Mutating a minibinder against Pedobacter hemoglobin

An arginine lying beside a pair of tyrosines marked the site on Pedobacter hemoglobin where an 87-residue helical minibinder was modeled. All structures and outcomes described here were predicted by computation, and none was checked in the laboratory.

Target sequence: MNLNLKITLPEDFKILCDLFQVTPEEIINKFINRVSFPFYYSRPDGNERWATLFFLNEISEGNPSVQAELPLHEPFMDALAEVVFKHLDIGNKNVEKAELAGRMVMKKWHKHILAERKK

Starting binder: MSEDVREKIRIVKEGIVRLNLGSEEAVELLDKLLEEGKEFLRSGLNFGMVVSNLFGLYFKSDDEEFKEIVAELIKDVREIRAELKRQ

This is the structural model for those sequences.
């Protein structure tokens, strides 16, 4: 899915990009590509879990509407953990299958929550 | 949460430093688990993050005694979560 976004670049961010010779687009895309529960859970020993952790920390102080929905989320949080860990168990580690299984749960989770919100 | 499980958590925390595994995320989560006890694991996200980090420690380490303790702790955490869900 491709979107054209209009973003005003803060001066400090632009300066860092110029100094270290990276484009704003490269850095933003790297972050967006790493915000992913399937990616996070499937790579427990990986170095690139920081983007998902940043996202979780930013939302952890709780939108009240999301807090009220926690019972709807819990079965999917459990399902995500269990299906991914099934493919990471000792002697059976398969990152690609773990990530795919996690992604399938994320799709079901998304569909279910949006449907519940329309009621 | 049993004292047996708490002791395993402390041993794993000490092992992260002793074996130079460099996992600040794991240490923070284990500290919260010690502080809050089993109530920390009532959240599916907290549960998933704890177990994910324990798998990470298991795969990063070459110390077999440490890996065995981590594997045992993974089982303990999963059982605590399962019991919480039955309540």

That arginine, target R49, formed a salt bridge with binder E25 in helix 2 and a hydrogen bond with binder S52 in helix 4. Helix 4 also lay against target Y41, P44, M77, F85 and I90, while binder R78, R81 and K85 in helix 5 paired with acidic target residues. Each step mutated the template, meaning the best design so far, and was judged against it.

1. When E25->Q and Y58->S were modeled, the complex with the target was destabilized. Besides pairing with target R49, binder E25 had hydrogen-bonded to target Y40, and binder Y58 in helix 4 had rested on target I90. The variant could not be placed reliably, but losing the charge, the ring or both was a plausible cause. The starting design remained the template.

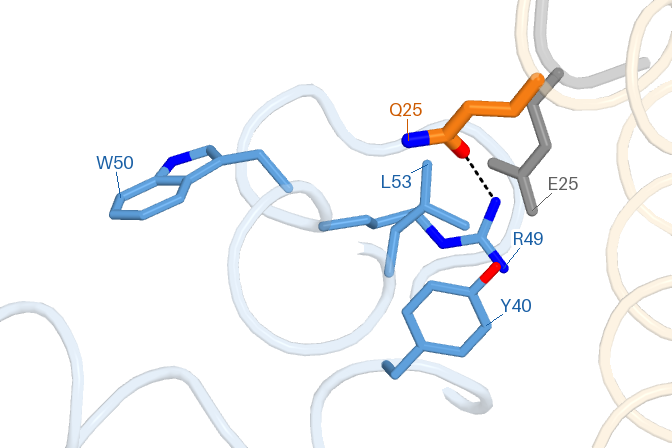
Binder E25->Q near target Y40, R49 and L53, with the old side chain gray, the new one orange and target residues blue. In every panel, a dashed line is a polar contact in that particular model; the text goes by what most predictions agree on, which may be fewer bonds.

2. The predicted effect of S52->Y, G56->W and K60->I on binding was strongly detrimental. In helix 4, binder S52 had fitted against target Y41 and F85, binder G56 had grazed target P44 and D45, and binder K60 had leaned on that aspartate. No dependable binding mode emerged, perhaps because large rings crowded positions that had held tiny residues. The mutations were discarded.

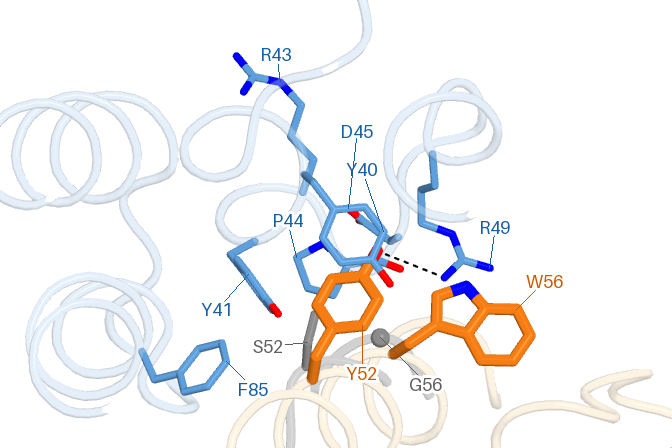
Binder S52->Y and G56->W with target Y41, P44, D45, R49 and F85.

3. When Y58->R, R81->I and K85->V were introduced into the template, predicted binding was greatly weakened. Binder R81 had formed salt bridges with target E74 and D78, and binder K85 with target D78. Nonpolar replacements could not supply that charge pairing, and the ring covering target I90 was removed too. With the new arrangement uncertain, these costs could not be separated, and the template stood.

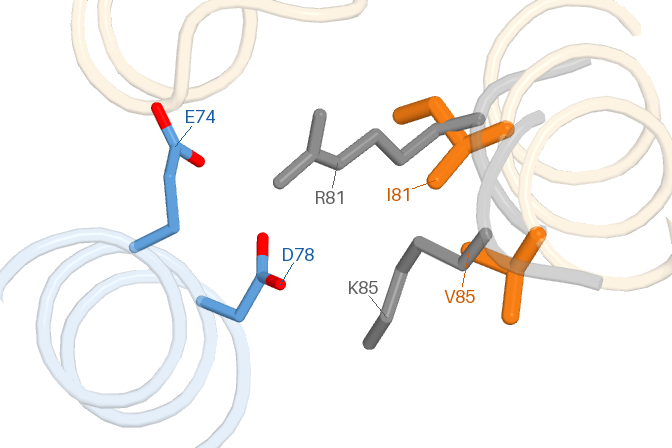
Binder R81->I and K85->V near target E74 and D78, with the variant laid onto the template's pose.

4. Incorporating E25->F and S52->D was expected to reduce affinity. Both original binder residues had engaged target R49. An aspartate might in principle have replaced the lost salt bridge, but its charge would also have sat against the rings of target Y41 and F85, probably a costly setting. The modeled complex was too uncertain to confirm this, and neither mutation was kept.

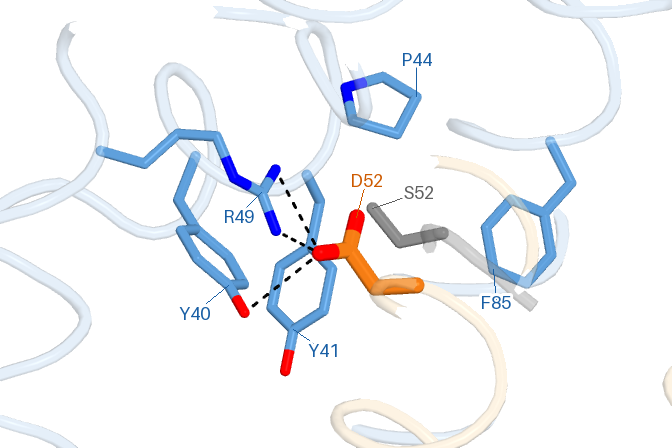
Binder S52->D among target Y40, Y41, R49 and F85.

5. The variant carrying S43->K, N53->D and F59->D was predicted to bind far less tightly than the template. Binder S43, in a loop, and N53, in helix 4, had only skimmed the target, whereas binder F59 had lain against target P44, D45 and K93. Putting an acid beside target D45 may have caused repulsion, although no trustworthy structure showed it. The template was unchanged.

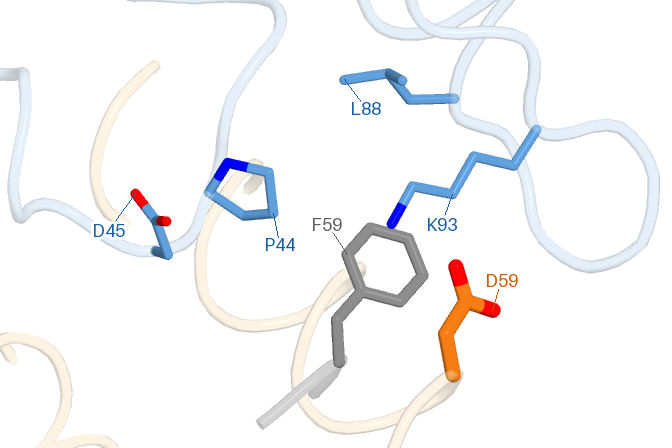
Binder F59->D with target P44, D45, L88 and K93.

6. When F59->Y and A71->W were modeled, the complex was stabilized. Binder Y59 gave up packing with target P44, stayed against target D45 and K93, and gained a hydrogen bond to the backbone of target L88, as its added hydroxyl allowed. In helix 5, binder W71 covered target I90, which alanine had hardly reached. Either gain could have helped, and both mutations entered the template.

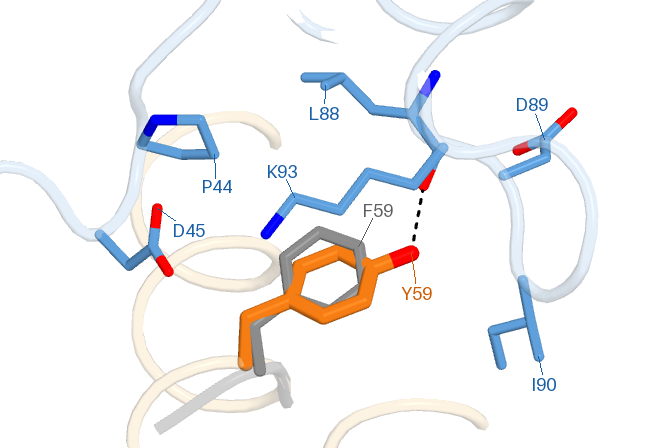
Binder F59->Y with target D45, L88, D89 and K93.

7. The computed effect of S43->Q and G44->A on binding was favorable. Binder A44, in helix 4, preserved the backbone hydrogen bond to target E74 and added packing against target M77 and D78. Binder Q43 stayed as peripheral as the serine, making the new methyl group the likelier contributor. Elsewhere, binder Y59 gained contact with target L88 and a hydrogen bond to the backbone of target D89, while binder L45 lost touch with target L56. This variant became the template.

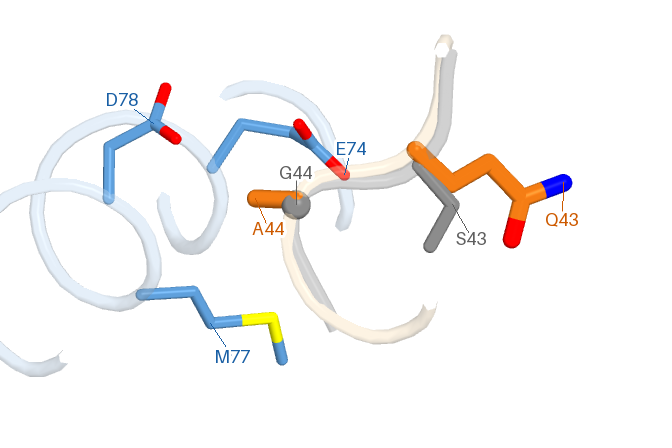
Binder G44->A and S43->Q beside target E74, M77 and D78.

8. When L45->F and F66->E were introduced into the template, modeled binding was sharply weakened. Binder L45 in helix 4 had only brushed target Y41 and M77, and binder F66 in helix 5 had made no lasting target contact. Those contacts did not explain the result, and the variant found no convincing placement. Replacing an aromatic residue with a charged one may have disturbed the binder's own fold. The variant was dropped.

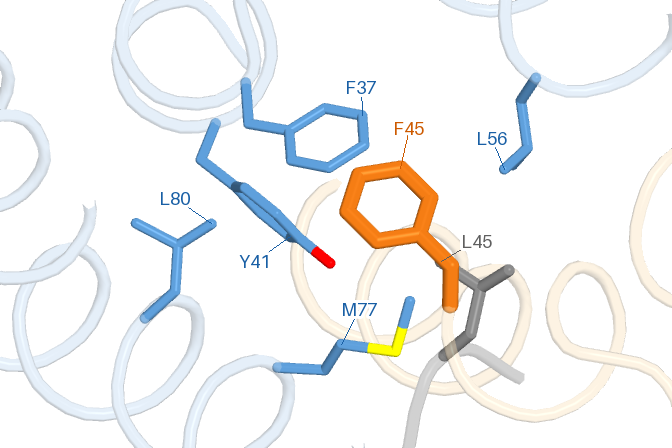
Binder L45->F with target F37, Y41, L56 and M77.

9. Incorporating E25->G and A44->R was predicted to reduce affinity severely. Glycine removed the side chain that had met target Y40, R49 and L53. Arginine might have complemented target E74 and D78 in charge, but was perhaps too long for the place where alanine had met target M77. The geometry remained unresolved, and the template stayed.

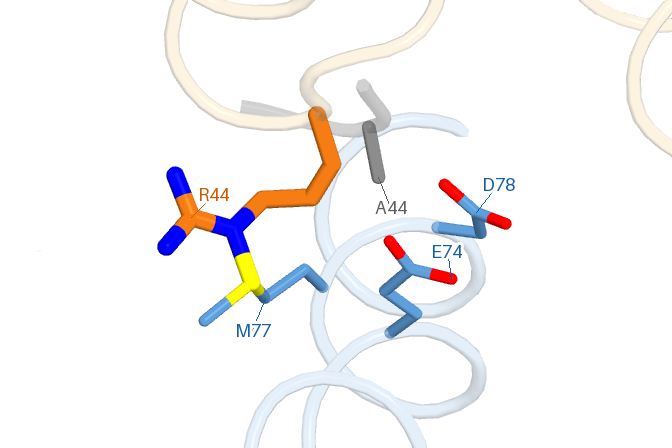
Binder A44->R near target E74, M77 and D78.

10. The variant with E25->K and Y58->V was expected to bind much less tightly than the template. Lysine put a positive charge where glutamate had paired with target R49, and valine offered less reach toward target I90 than tyrosine had. Repulsion and lost packing were reasonable inferences, though no reliable complex was obtained. Neither mutation was carried forward.

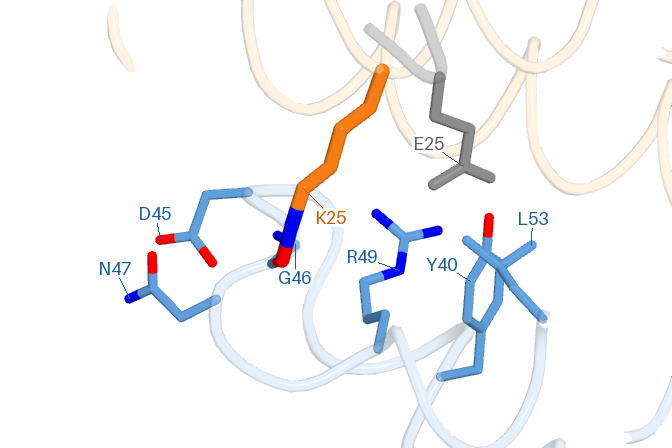
Binder E25->K with target Y40, D45, R49 and L53.

11. When A44->Q, F47->Y and G56->V were modeled, the complex was greatly destabilized. In helix 4, binder F47 had lightly touched target D78, E82 and F85, and binder G56 had lain near target P44 and D45. The variant's position could not be established. Enlarging binder A44 or G56 had accompanied earlier losses, so crowding was again a possibility. The template was retained.

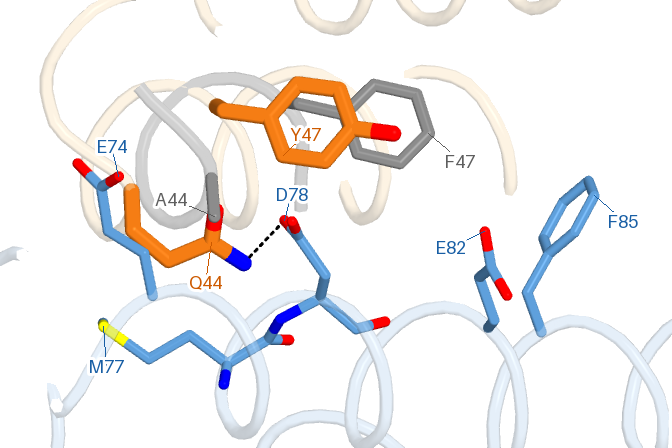
Binder A44->Q and F47->Y with target E74, M77, D78, E82 and F85.

12. The predicted effect of F47->D and Y59->W on binding was detrimental. Binder D47 brought a negative charge close to target D78. Binder W59 lay against target P44, D45, L88 and K93 but lacked tyrosine's hydrogen bonds to the target backbone. Either change could have outweighed the added packing, which included binder K85 against target D78. Both were set aside.

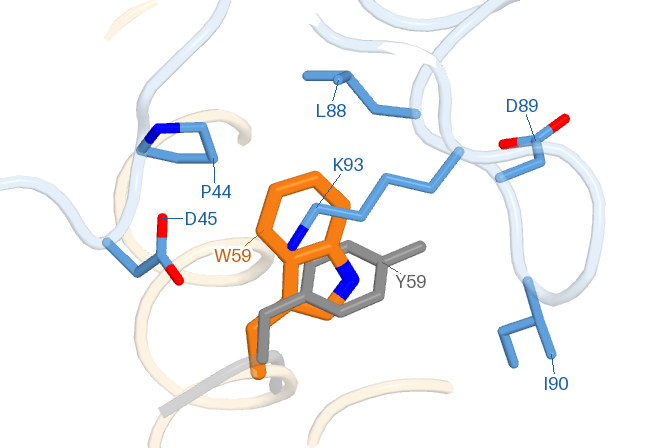
Binder Y59->W among target P44, D45, L88, D89 and K93.

13. When R42->H, M49->L and V51->Y were introduced, computed binding was much weaker. Binder H42 in helix 3 lost arginine's faint contact with target E74, binder L49 settled against target Y40, and binder Y51 met target F85 as valine had. Packing appeared elsewhere, but binder A44 lost its hydrogen bond to target E74, binder S52 its contact with target F85, and binder R78 its salt bridge to target D89. The larger ring may have shifted the interface. The template stood.

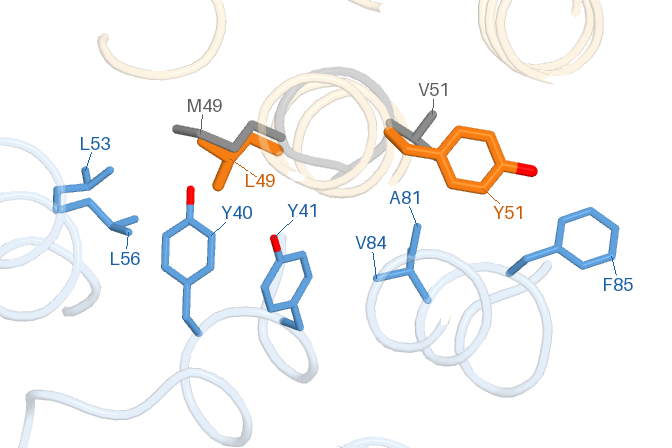
Binder V51->Y and M49->L with target Y40, Y41, V84 and F85.

14. Incorporating Y59->M and K60->R was expected to cut affinity steeply. Methionine had no hydroxyl to reproduce the bonds from binder Y59 to the backbone of target L88 and D89, whereas arginine preserved the positive charge beside target D45. Losing tyrosine therefore seemed the likelier cause, though the variant gave no credible arrangement to inspect. It was not adopted.

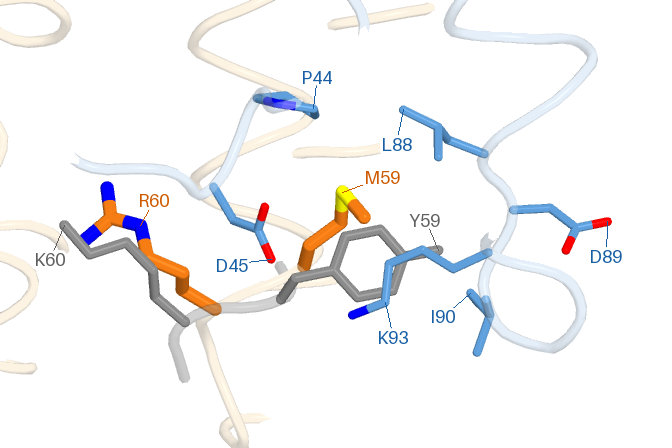
Binder Y59->M and K60->R near target D45, L88, D89 and K93.

15. The variant combining K38->P, Q43->S and L45->F was predicted to bind more tightly than the template. Binder F45 nestled against target H73, M77 and W109, where leucine had made only glancing contact. Binder position 38 in helix 3 stayed off the interface, position 43 stayed marginal, and binder Y59 lost its bond to target D89. The aromatic packing probably helped, suggesting that F66->E had been the liability in step 8, although neither step isolated a mutation. All three mutations joined the template.

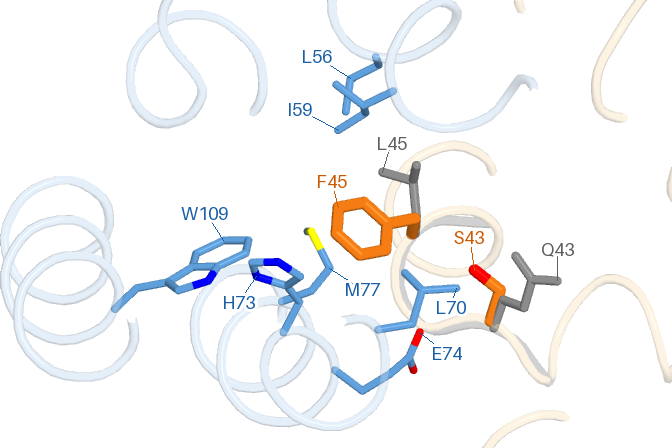
Binder L45->F and Q43->S with target H73, E74, M77 and W109.

16. When E25->R and G56->A were modeled, the complex was strongly destabilized. Binder R25 merely grazed target L53 and N57, forfeiting glutamate's bonds to target Y40 and R49. Binder A56 gained packing against target P44, and binder A44, F47 and W71 also added contacts, but these apparently could not offset the charge reversal. The template was kept.

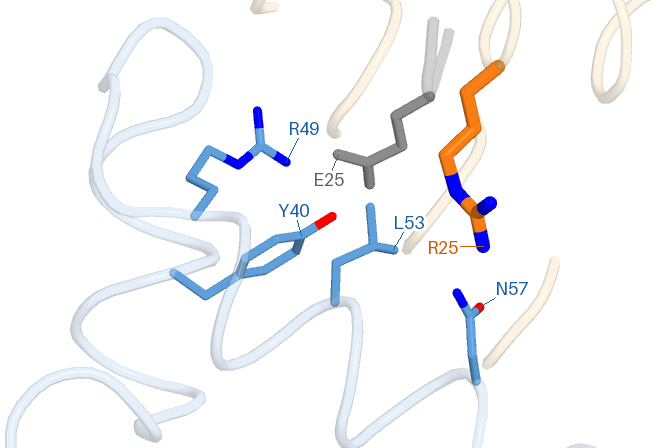
Binder E25->R with target Y40, R49, L53 and N57.

17. The computed effect of W71->A and D76->I on binding was favorable. Restoring binder A71 surrendered most of the contact with target I90, and binder position 76, also in helix 5, had no stable target contact before or after. Binder Y59 regained its hydrogen bond to the backbone of target D89, but otherwise the contacts offered little explanation. Tryptophan thus appeared dispensable, hinting that tyrosine had mattered more in step 6. This variant became the template.

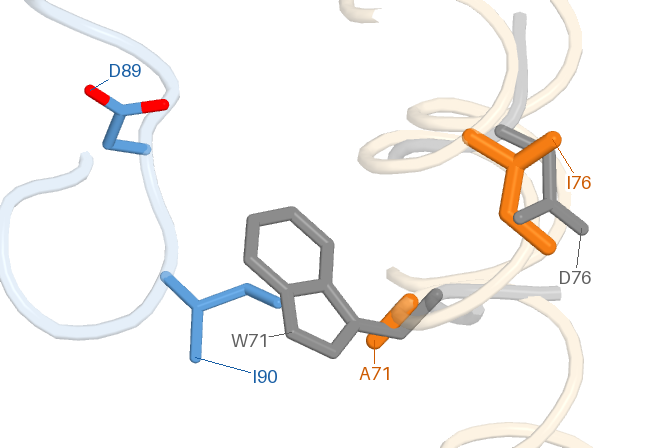
Binder W71->A and D76->I with target D89 and I90.

18. When S52->D and Y59->I were introduced into the template, predicted binding was greatly weakened. Aspartate again placed a charge where serine had fitted against target Y41 and F85, and isoleucine could not replace tyrosine's bonds to the backbone of target L88 and D89. Both may have hurt, but the binder could not be positioned with confidence. The mutations were rejected.

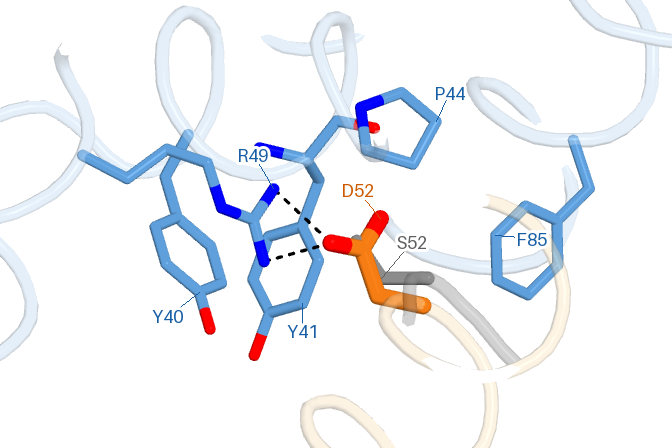
Binder S52->D beside target Y41, P44, R49 and F85.

The best design overall came from step 17 and was predicted to be far better than the start. It carried K38->P, G44->A, L45->F, F59->Y and D76->I, with binder positions 43 and 71 back at their original residues, and its interface was modeled with confidence.

Final binder: MSEDVREKIRIVKEGIVRLNLGSEEAVELLDKLLEEGPEFLRSAFNFGMVVSNLFGLYYKSDDEEFKEIVAELIKIVREIRAELKRQ

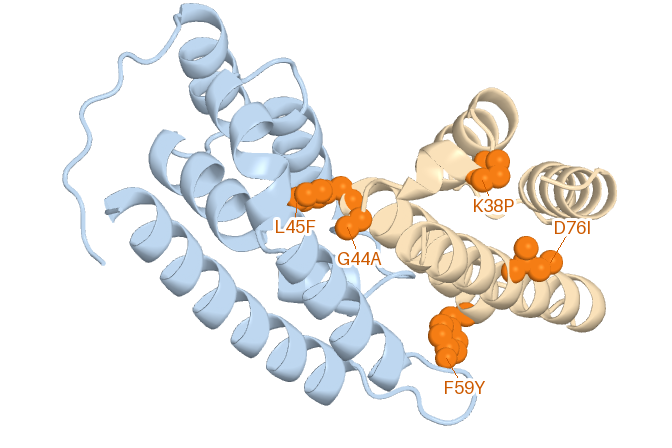
The whole final complex, with the target pale blue, the binder pale orange and side chains that differ from the start as orange spheres.

Because mutations always came in groups, the preferences of single positions remained inferences. Around target R49, the predictions favored glutamate at binder position 25, where every replacement accompanied a loss, and a small, neutral serine at 52. Near target M77, they favored alanine at binder position 44 and a phenylalanine at 45 that reached target H73 and W109. Farther along helix 4, they favored a compact valine at 51 against target F85, a tyrosine at 58 over target I90, and a tyrosine at 59 that both packed and hydrogen-bonded to the target backbone. Binder F55, never varied, supplied further packing, while the basic binder residues R78, R81 and K85 matched target E74, D78 and D89.

The predictions disfavored variants with acids at binder positions 47, 52, 59 or 66, bulky side chains at 44, 51, 52 or 56, or nonpolar residues at 81 and 85. Overall, they favored a binder that added nonpolar contact around target M77 while preserving its salt bridges and its hydrogen bonding to the target backbone.